# Antibody replacements against an ABM domain-containing protein

The target is an ABM domain-containing protein from Actinomycetota: MLGLIVRFNLKDAEAAQKFDALVAEISRQVESSEPGTLLYVVNTVEGAPLSRIFYEVYADGDAFEAHEATEHIKYFLNERERYITDLRVEFVTPVSGKNRPDVR

The starting antibody Fv, numbered sequentially along each chain: VH: QVQLVQSGAEVKKPGASVKVSCKASGYTFTYYYIHWVRQAPGQGLEWIGYINPNTGKTYYNQKFKNRVTMTRDTSTSTAYMELSRLRSEDTAVYYCARSKLRLNGPRYGMDIWGQGTTLTVSS VL: DIQMTQSPSSLSASVGDRVTITCKASQSLYRYGFNLLNWYQQKPGKAPKLLIYAASRLASGVPSRFSGSGSGTDFTLTISPVQAEDFATYYCQQSYDYPFTFGAGTKLELK

The two are predicted to dock like this:
Amino acid sequence: MLGLIVRFNLKDAEAAQKFDALVAEISRQVESSEPGTLLYVVNTVEGAPLSRIFYEVYADGDAFEAHEATEHIKYFLNERERYITDLRVEFVTPVSGKNRPDVR
Amino acid sequence: QVQLVQSGAEVKKPGASVKVSCKASGYTFTYYYIHWVRQAPGQGLEWIGYINPNTGKTYYNQKFKNRVTMTRDTSTSTAYMELSRLRSEDTAVYYCARSKLRLNGPRYGMDIWGQGTTLTVSS
Amino acid sequence: DIQMTQSPSSLSASVGDRVTITCKASQSLYRYGFNLLNWYQQKPGKAPKLLIYAASRLASGVPSRFSGSGSGTDFTLTISPVQAEDFATYYCQQSYDYPFTFGAGTKLELK
């Protein structure tokens, strides 16, 4: 299993609104067309109205490759640059916890 | 047909500059990183750096940092590399190559390469 | 910088042989859930061609007689069976950290 924690910082309130609209569409497509994406959760951050945190889990490296190869993720990776100031990516390995996808 | 087509051979004197172009066709230009790699005669491959064509953000091998500039024009799907203060050891074939745009950067291989541009630097 | 050591520097083989080429990194290339090592083929006067990415993943359009294996610091490219068109120089390349670096190459010559 392969996990990601991604923090996006957004330019301003207008950019945040446009980013959230983009992400809502991307999230629908992830849900409907990515069986190897086991978790894809988008969060606001308390005290940081211009930040979003995604946490994602993929079945394996092939599932992550498939996710990034989809037209909707290619589009997202292209369009998000209009709205973000920067991002931070942490690659993680799920070890233990409740609702861990590998029990499925 | 996916391809990268580079500008023609260049002959320069020491101290001059060169600008090499790399025109992409057959794919969405802003969805792939563009790398520059050189190969001196009879030698192996040396990575110079990359550009993200969507943002214009660059990363240079520190060996070249103060002499190289990578740019692009998204309206013509063309990447450029300029190398200044040329020396005889800059004589090489210069390749552009693309790699898939990914969250962790350009780490999954350069899958399409240009034909190469020969640069000769001699006095 | 990460040093990449290829061996052998050259070898000869007949069509139908199984050949192996090794690549050793000066540190582990395991990062982001992958071994970040790529293999390229280069024929004289031509640009390199990607064969293998992430140590073991076959690039699009590459014949299955090419395979990659290994992890951490030690990697192998295998060609089985060797064909006449496989005469070329082969390079490994790490994409773990900048600057990306290549091995010195292995020249495969057909007998």

All structures and binding outcomes here are computed, not measured.

## Step 1: heavy-chain T30N+Y108L

Heavy-chain Thr30 in CDR-H1 hydrogen-bonds to target Asn78, while Tyr108 in CDR-H3 grazes target Phe64. With asparagine and leucine in their places, predicted binding is weaker. No reliable pose emerges to explain the loss, and the start remains the running best.

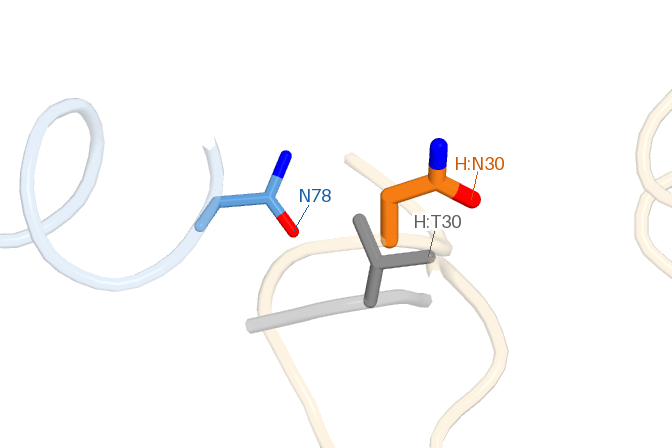
Heavy-chain T30N beside target Asn78, with the old side chain gray, the new one orange and the target blue. Each close-up shows one of several predicted models, with close polar atoms joined by dashes; a bond that most other predictions lack is treated as absent in the text.

## Step 2: light-chain G33S

Light-chain Gly33 in CDR-L1 hardly reaches Leu2 on a target strand. Serine improves predicted binding and is carried forward. It rests against Leu2, probably filling space that glycine leaves empty. Target Glu65 also trades a salt bridge with heavy-chain Lys100 for a hydrogen bond with light-chain Tyr53.

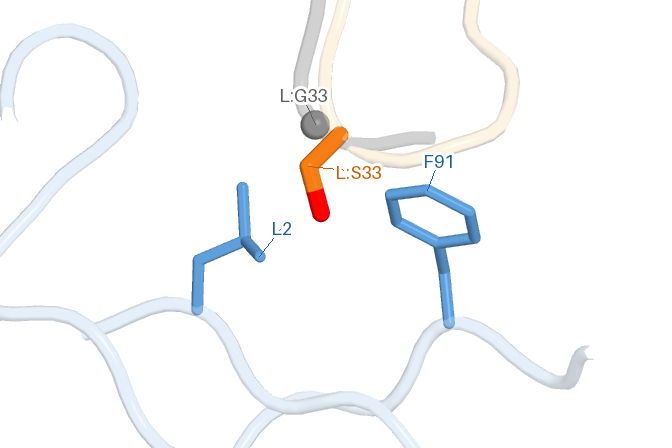
Light-chain G33S with target Leu2 and Phe91.

## Step 3: heavy-chain T55S

Heavy-chain Thr55 in CDR-H2 lies against target Glu81. Predicted binding is essentially unchanged with serine, so threonine stays. Removing the methyl group leaves only a glancing contact, suggesting that this packing contributes little.

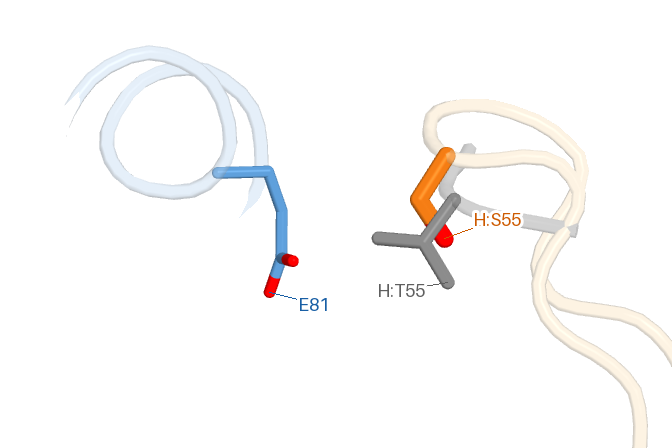
Heavy-chain T55S beside target Glu81.

## Step 4: heavy-chain K57R+Y108S

In the running best, neither heavy-chain Lys57 in CDR-H2 nor Tyr108 touches the target consistently. Replacing both is expected to hurt. The new residues make no lasting contact either, so the interface offers no explanation.

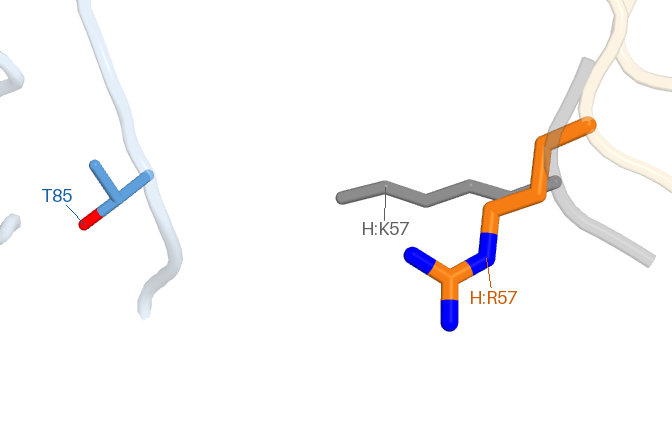
Heavy-chain K57R with target Thr85.

## Step 5: heavy-chain T30S + light-chain Y32I

Heavy-chain Thr30 hydrogen-bonds to target Asn78, and light-chain Tyr32 in CDR-L1 leans on target Phe91. Predicted affinity decreases sharply with this pair, and the complex cannot be placed reliably. Lost aromatic packing is a plausible cause, but neither replacement is tested alone.

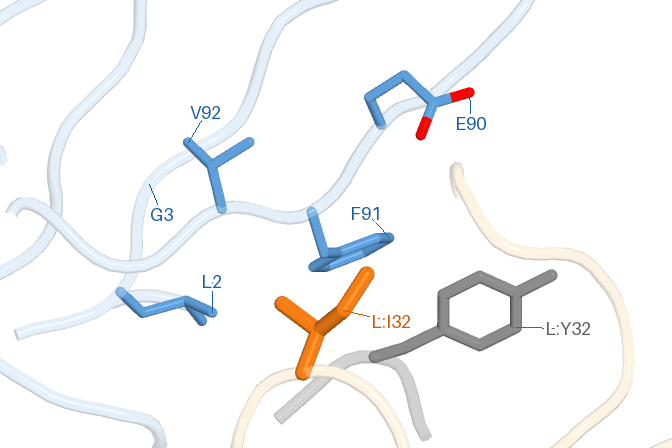
Light-chain Y32I with target Leu2, Glu90 and Phe91.

## Step 6: heavy-chain T55S+L101K

Heavy-chain Thr55 contacts target Glu81, and Leu101 in CDR-H3 sits against Leu77 on the same target helix. Predicted binding is stronger, and both replacements join the running best.

Heavy-chain Lys101 forms a salt bridge with Glu81 and a hydrogen bond with target Asn78. Heavy-chain Ser55 only brushes Glu81, but its neighbours Asn52 and Asn54 gain hydrogen bonds to it, while heavy-chain Thr30 loses its bond to Asn78. Since T55S alone is neutral, the lysine probably supplies the gain by complementing this acidic helix.

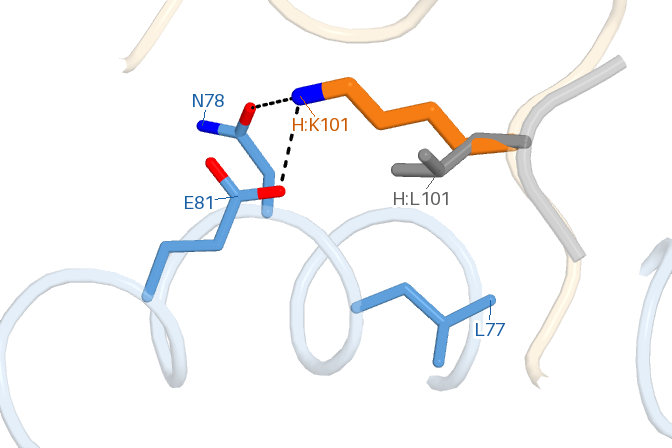
Heavy-chain L101K with target Leu77, Asn78 and Glu81.

## Step 7: heavy-chain Y31N+P106F

Heavy-chain Tyr31 in CDR-H1 spans target Lys74, Tyr75 and Asn78, whereas Pro106 in CDR-H3 has no regular partner. The variant scores below the running best. Asn31 hydrogen-bonds only to Asn78, Phe106 adds no lasting contact, and heavy-chain Arg102 loses its salt bridge to target Glu65. A hydrogen bond may be poor compensation for the ring's broad surface, though P106F could share the blame.

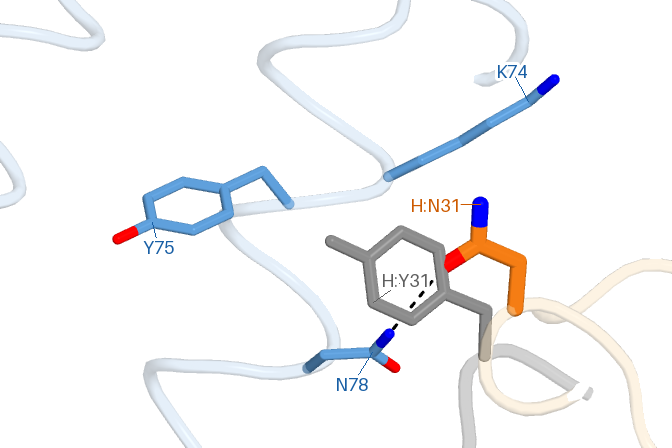
Heavy-chain Y31N with target Lys74, Tyr75 and Asn78.

## Step 8: light-chain S33G

Light-chain Ser33 nestles against target Leu2. Returning to glycine reduces predicted binding. Gly33 merely skims target Phe91, and heavy-chain Leu103 loses contact with target Val6. This mirrors step 2 and supports a packing role for the serine.

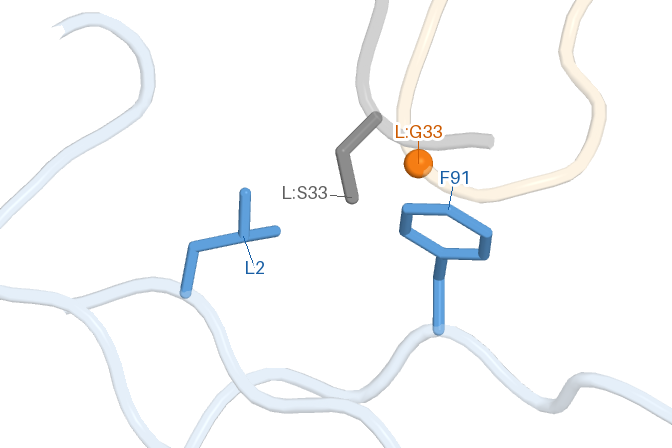
Light-chain S33G with target Leu2 and Phe91.

## Step 9: heavy-chain Y31S

Here heavy-chain Tyr31, lying across target Lys74, Tyr75 and Asn78, is replaced alone. Predicted affinity decreases. Serine scarcely reaches Asn78, and light-chain Phe34 comes off target Leu2. The helix seems to need a large side chain covering it.

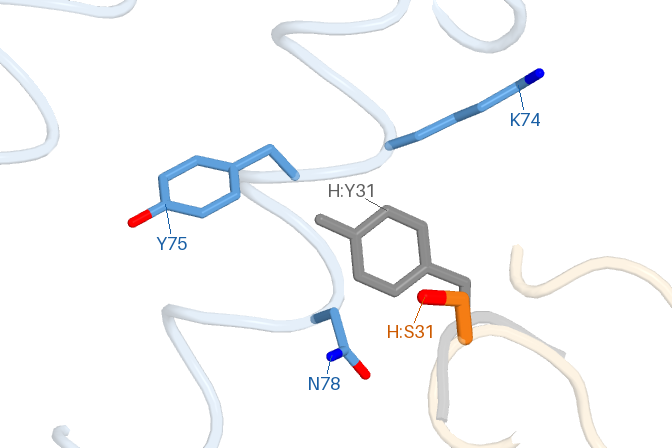
Heavy-chain Y31S with target Lys74, Tyr75 and Asn78.

## Step 10: heavy-chain T30R+L103D

Heavy-chain Thr30 now only grazes target Asn78. Leu103 in CDR-H3 contacts target strand residues Val6, Leu87 and Val89, and its backbone hydrogen-bonds to target Glu68. The pair scores above the running best and is kept.

Arg30 forms a salt bridge with target Glu79. Asp103 forms another with target Arg80 and still touches Val89, although it approaches the like charge of target Glu56. The new charge pairs presumably outweigh that repulsion and the lost hydrophobic packing, but their shares cannot be separated.

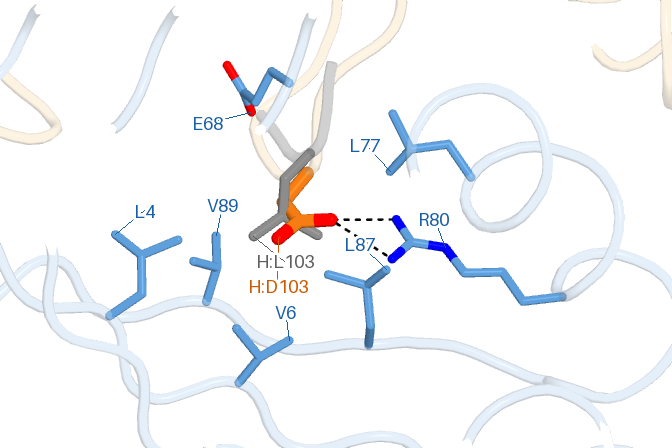
Heavy-chain L103D with target Val6, Glu68, Arg80, Leu87 and Val89.

## Step 11: heavy-chain Y31N + light-chain S33V

Heavy-chain Tyr31 covers target Lys74 and Asn78, while light-chain Ser33 meets target Leu2 and Phe91. Predicted binding is much weaker after these replacements. The antibody shifts, with Asn31 contacting target Asn78 and Glu81, Val33 keeping only Leu2, and heavy-chain Asn104 leaving Phe91. Losing the tyrosine ring probably contributes, so valine's own effect is uncertain.

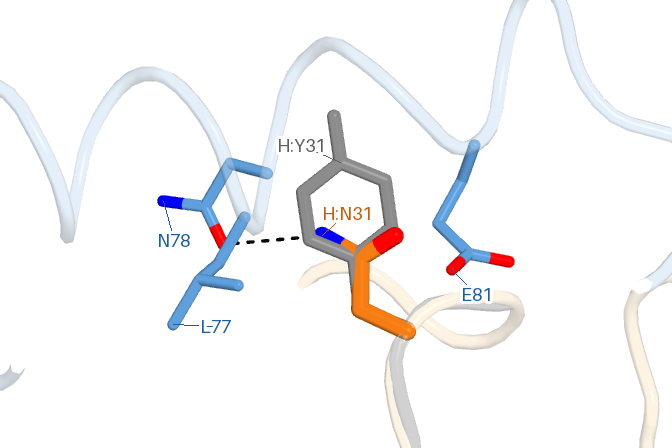
Heavy-chain Y31N with target Leu77, Asn78 and Glu81, the old binder superimposed on the new pose.

## Step 12: light-chain R57N

Light-chain Arg57 in CDR-L2 makes a salt bridge with target Asp62. Asparagine is expected to hurt badly. There is no trustworthy pose to inspect, but a short, neutral side chain cannot keep that charge pair, which may anchor the light chain.

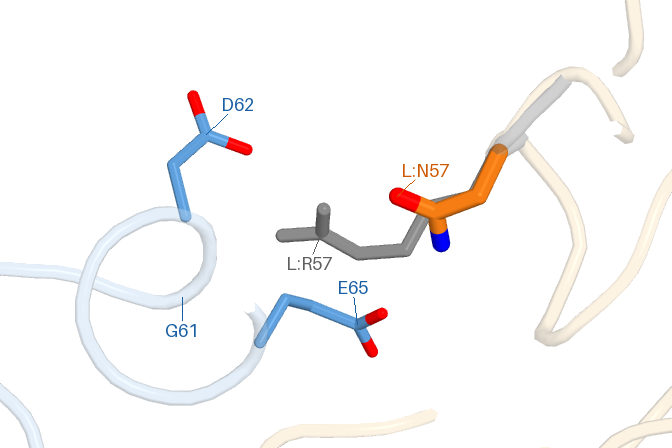
Light-chain R57N overlaid on the earlier pose, with target Gly61, Asp62 and Glu65.

## Step 13: heavy-chain N52K+D103Q

Heavy-chain Asn52 in CDR-H2 hydrogen-bonds to target Glu81, and heavy-chain Asp103 pairs with target Arg80. Predicted affinity decreases steeply when both change. Lys52 finds no stable partner, while Gln103 hydrogen-bonds to Arg80 and, through its backbone, to target Glu68. Either the lost Glu81 bond or the lost salt bridge could be responsible.

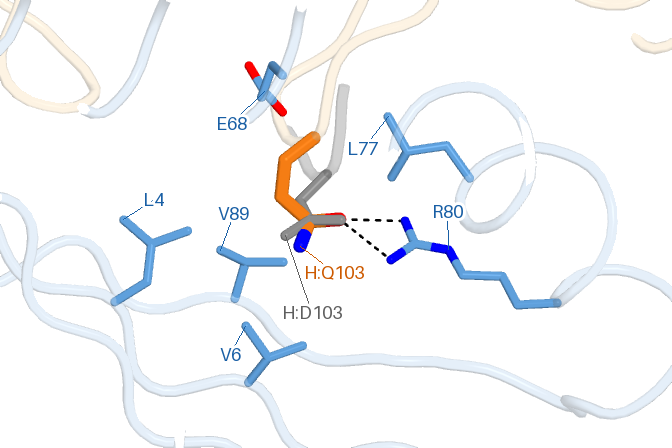
Heavy-chain D103Q with target Glu68, Arg80 and Val89.

## Step 14: heavy-chain R102Y

Heavy-chain Arg102 in CDR-H3 forms salt bridges with target Glu65 and Glu68. Tyrosine greatly reduces predicted binding. It holds no consistent contact, the pose moves, and neighbouring heavy-chain Lys101 and Asp103 lose packing. The arginine's charge likely pins the loop to the two glutamates.

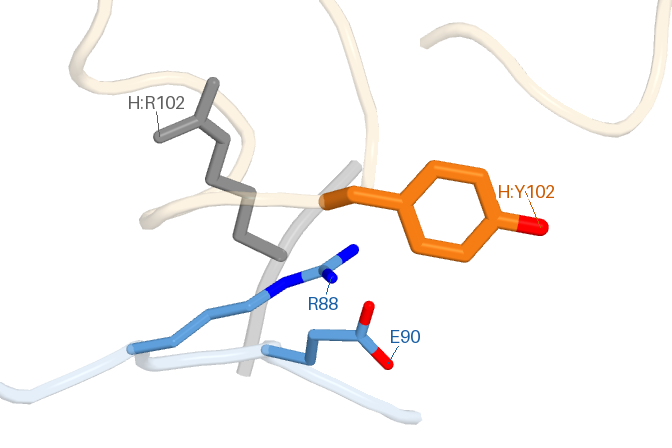
Heavy-chain R102Y with target Arg88 and Glu90, the old binder superimposed on the new pose.

## Step 15: heavy-chain Y31N+D103S

Heavy-chain Tyr31 rests on target Lys74 and Asn78, and heavy-chain Asp103 engages target Arg80 and Val89. This variant scores below the running best. Asn31 keeps only Asn78, and Ser103 hydrogen-bonds to target Glu68 instead. Relieving the repulsion near target Glu56 apparently cannot repay the loss of both ring and salt bridge.

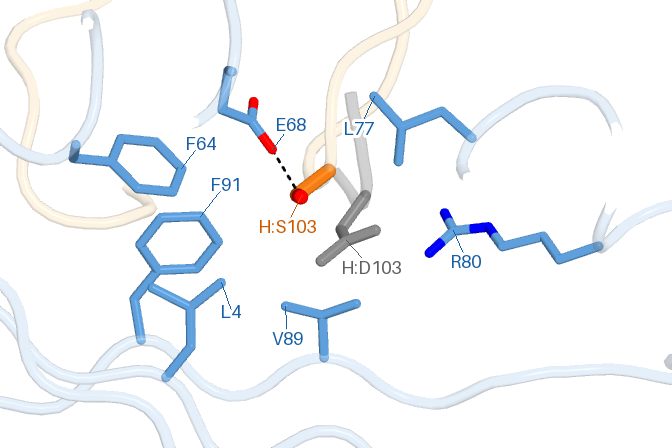
Heavy-chain D103S with target Glu68, Arg80 and Val89.

## Step 16: light-chain F34E+Y53H

Light-chain Phe34 in CDR-L1 touches target Leu2 and Phe64, and framework Tyr53 lies against target Glu65 and hydrogen-bonds to it. Predicted binding is far weaker with the pair. The pose shifts, and neither new residue holds the target. Glutamate probably suits the hydrophobic patch poorly, though the lost tyrosine may matter too.

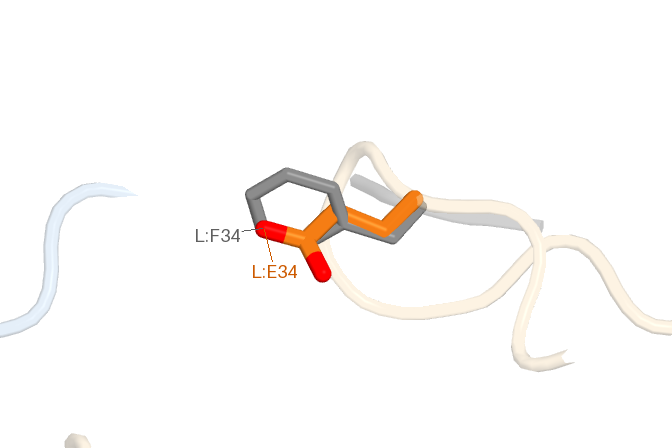
Light-chain F34E, with the old binder superimposed on the new pose and no target residue near enough to draw.

## What the predictions favor

The overall best comes from step 10 and carries heavy-chain T30R+T55S+L101K+L103D with light-chain G33S. Its predicted binding is far stronger than the start's, and its interface is modelled with confidence.

Its sequence: VH: QVQLVQSGAEVKKPGASVKVSCKASGYTFRYYYIHWVRQAPGQGLEWIGYINPNSGKTYYNQKFKNRVTMTRDTSTSTAYMELSRLRSEDTAVYYCARSKKRDNGPRYGMDIWGQGTTLTVSS VL: DIQMTQSPSSLSASVGDRVTITCKASQSLYRYSFNLLNWYQQKPGKAPKLLIYAASRLASGVPSRFSGSGSGTDFTLTISPVQAEDFATYYCQQSYDYPFTFGAGTKLELK

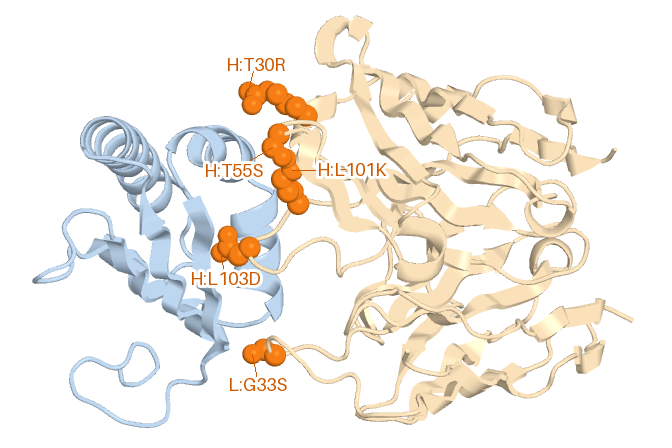
The final complex, with the target pale blue, the binder pale orange and side chains that differ from the start as orange spheres.

The predictions favor long, positive side chains facing the target's acidic helices. The evidence is clearest for heavy-chain Arg102 at target Glu65 and Glu68, light-chain Arg57 at target Asp62, and heavy-chain Lys101 at target Glu81. Heavy-chain Arg30 and Asp103 are favored as a pair, matching target Glu79 and Arg80.

Around these charges, the models prefer a broad ring at heavy-chain 31 and serine over glycine at light-chain 33, while heavy-chain 55 accepts serine or threonine. Light-chain Tyr32, Phe34 and Tyr53 and heavy-chain Asn52 and Tyr108 look worth keeping, though that rests on paired replacements. Avoid neutralizing the salt bridges or shrinking the contacting aromatics, and be wary of adding a charge that has no partner within reach.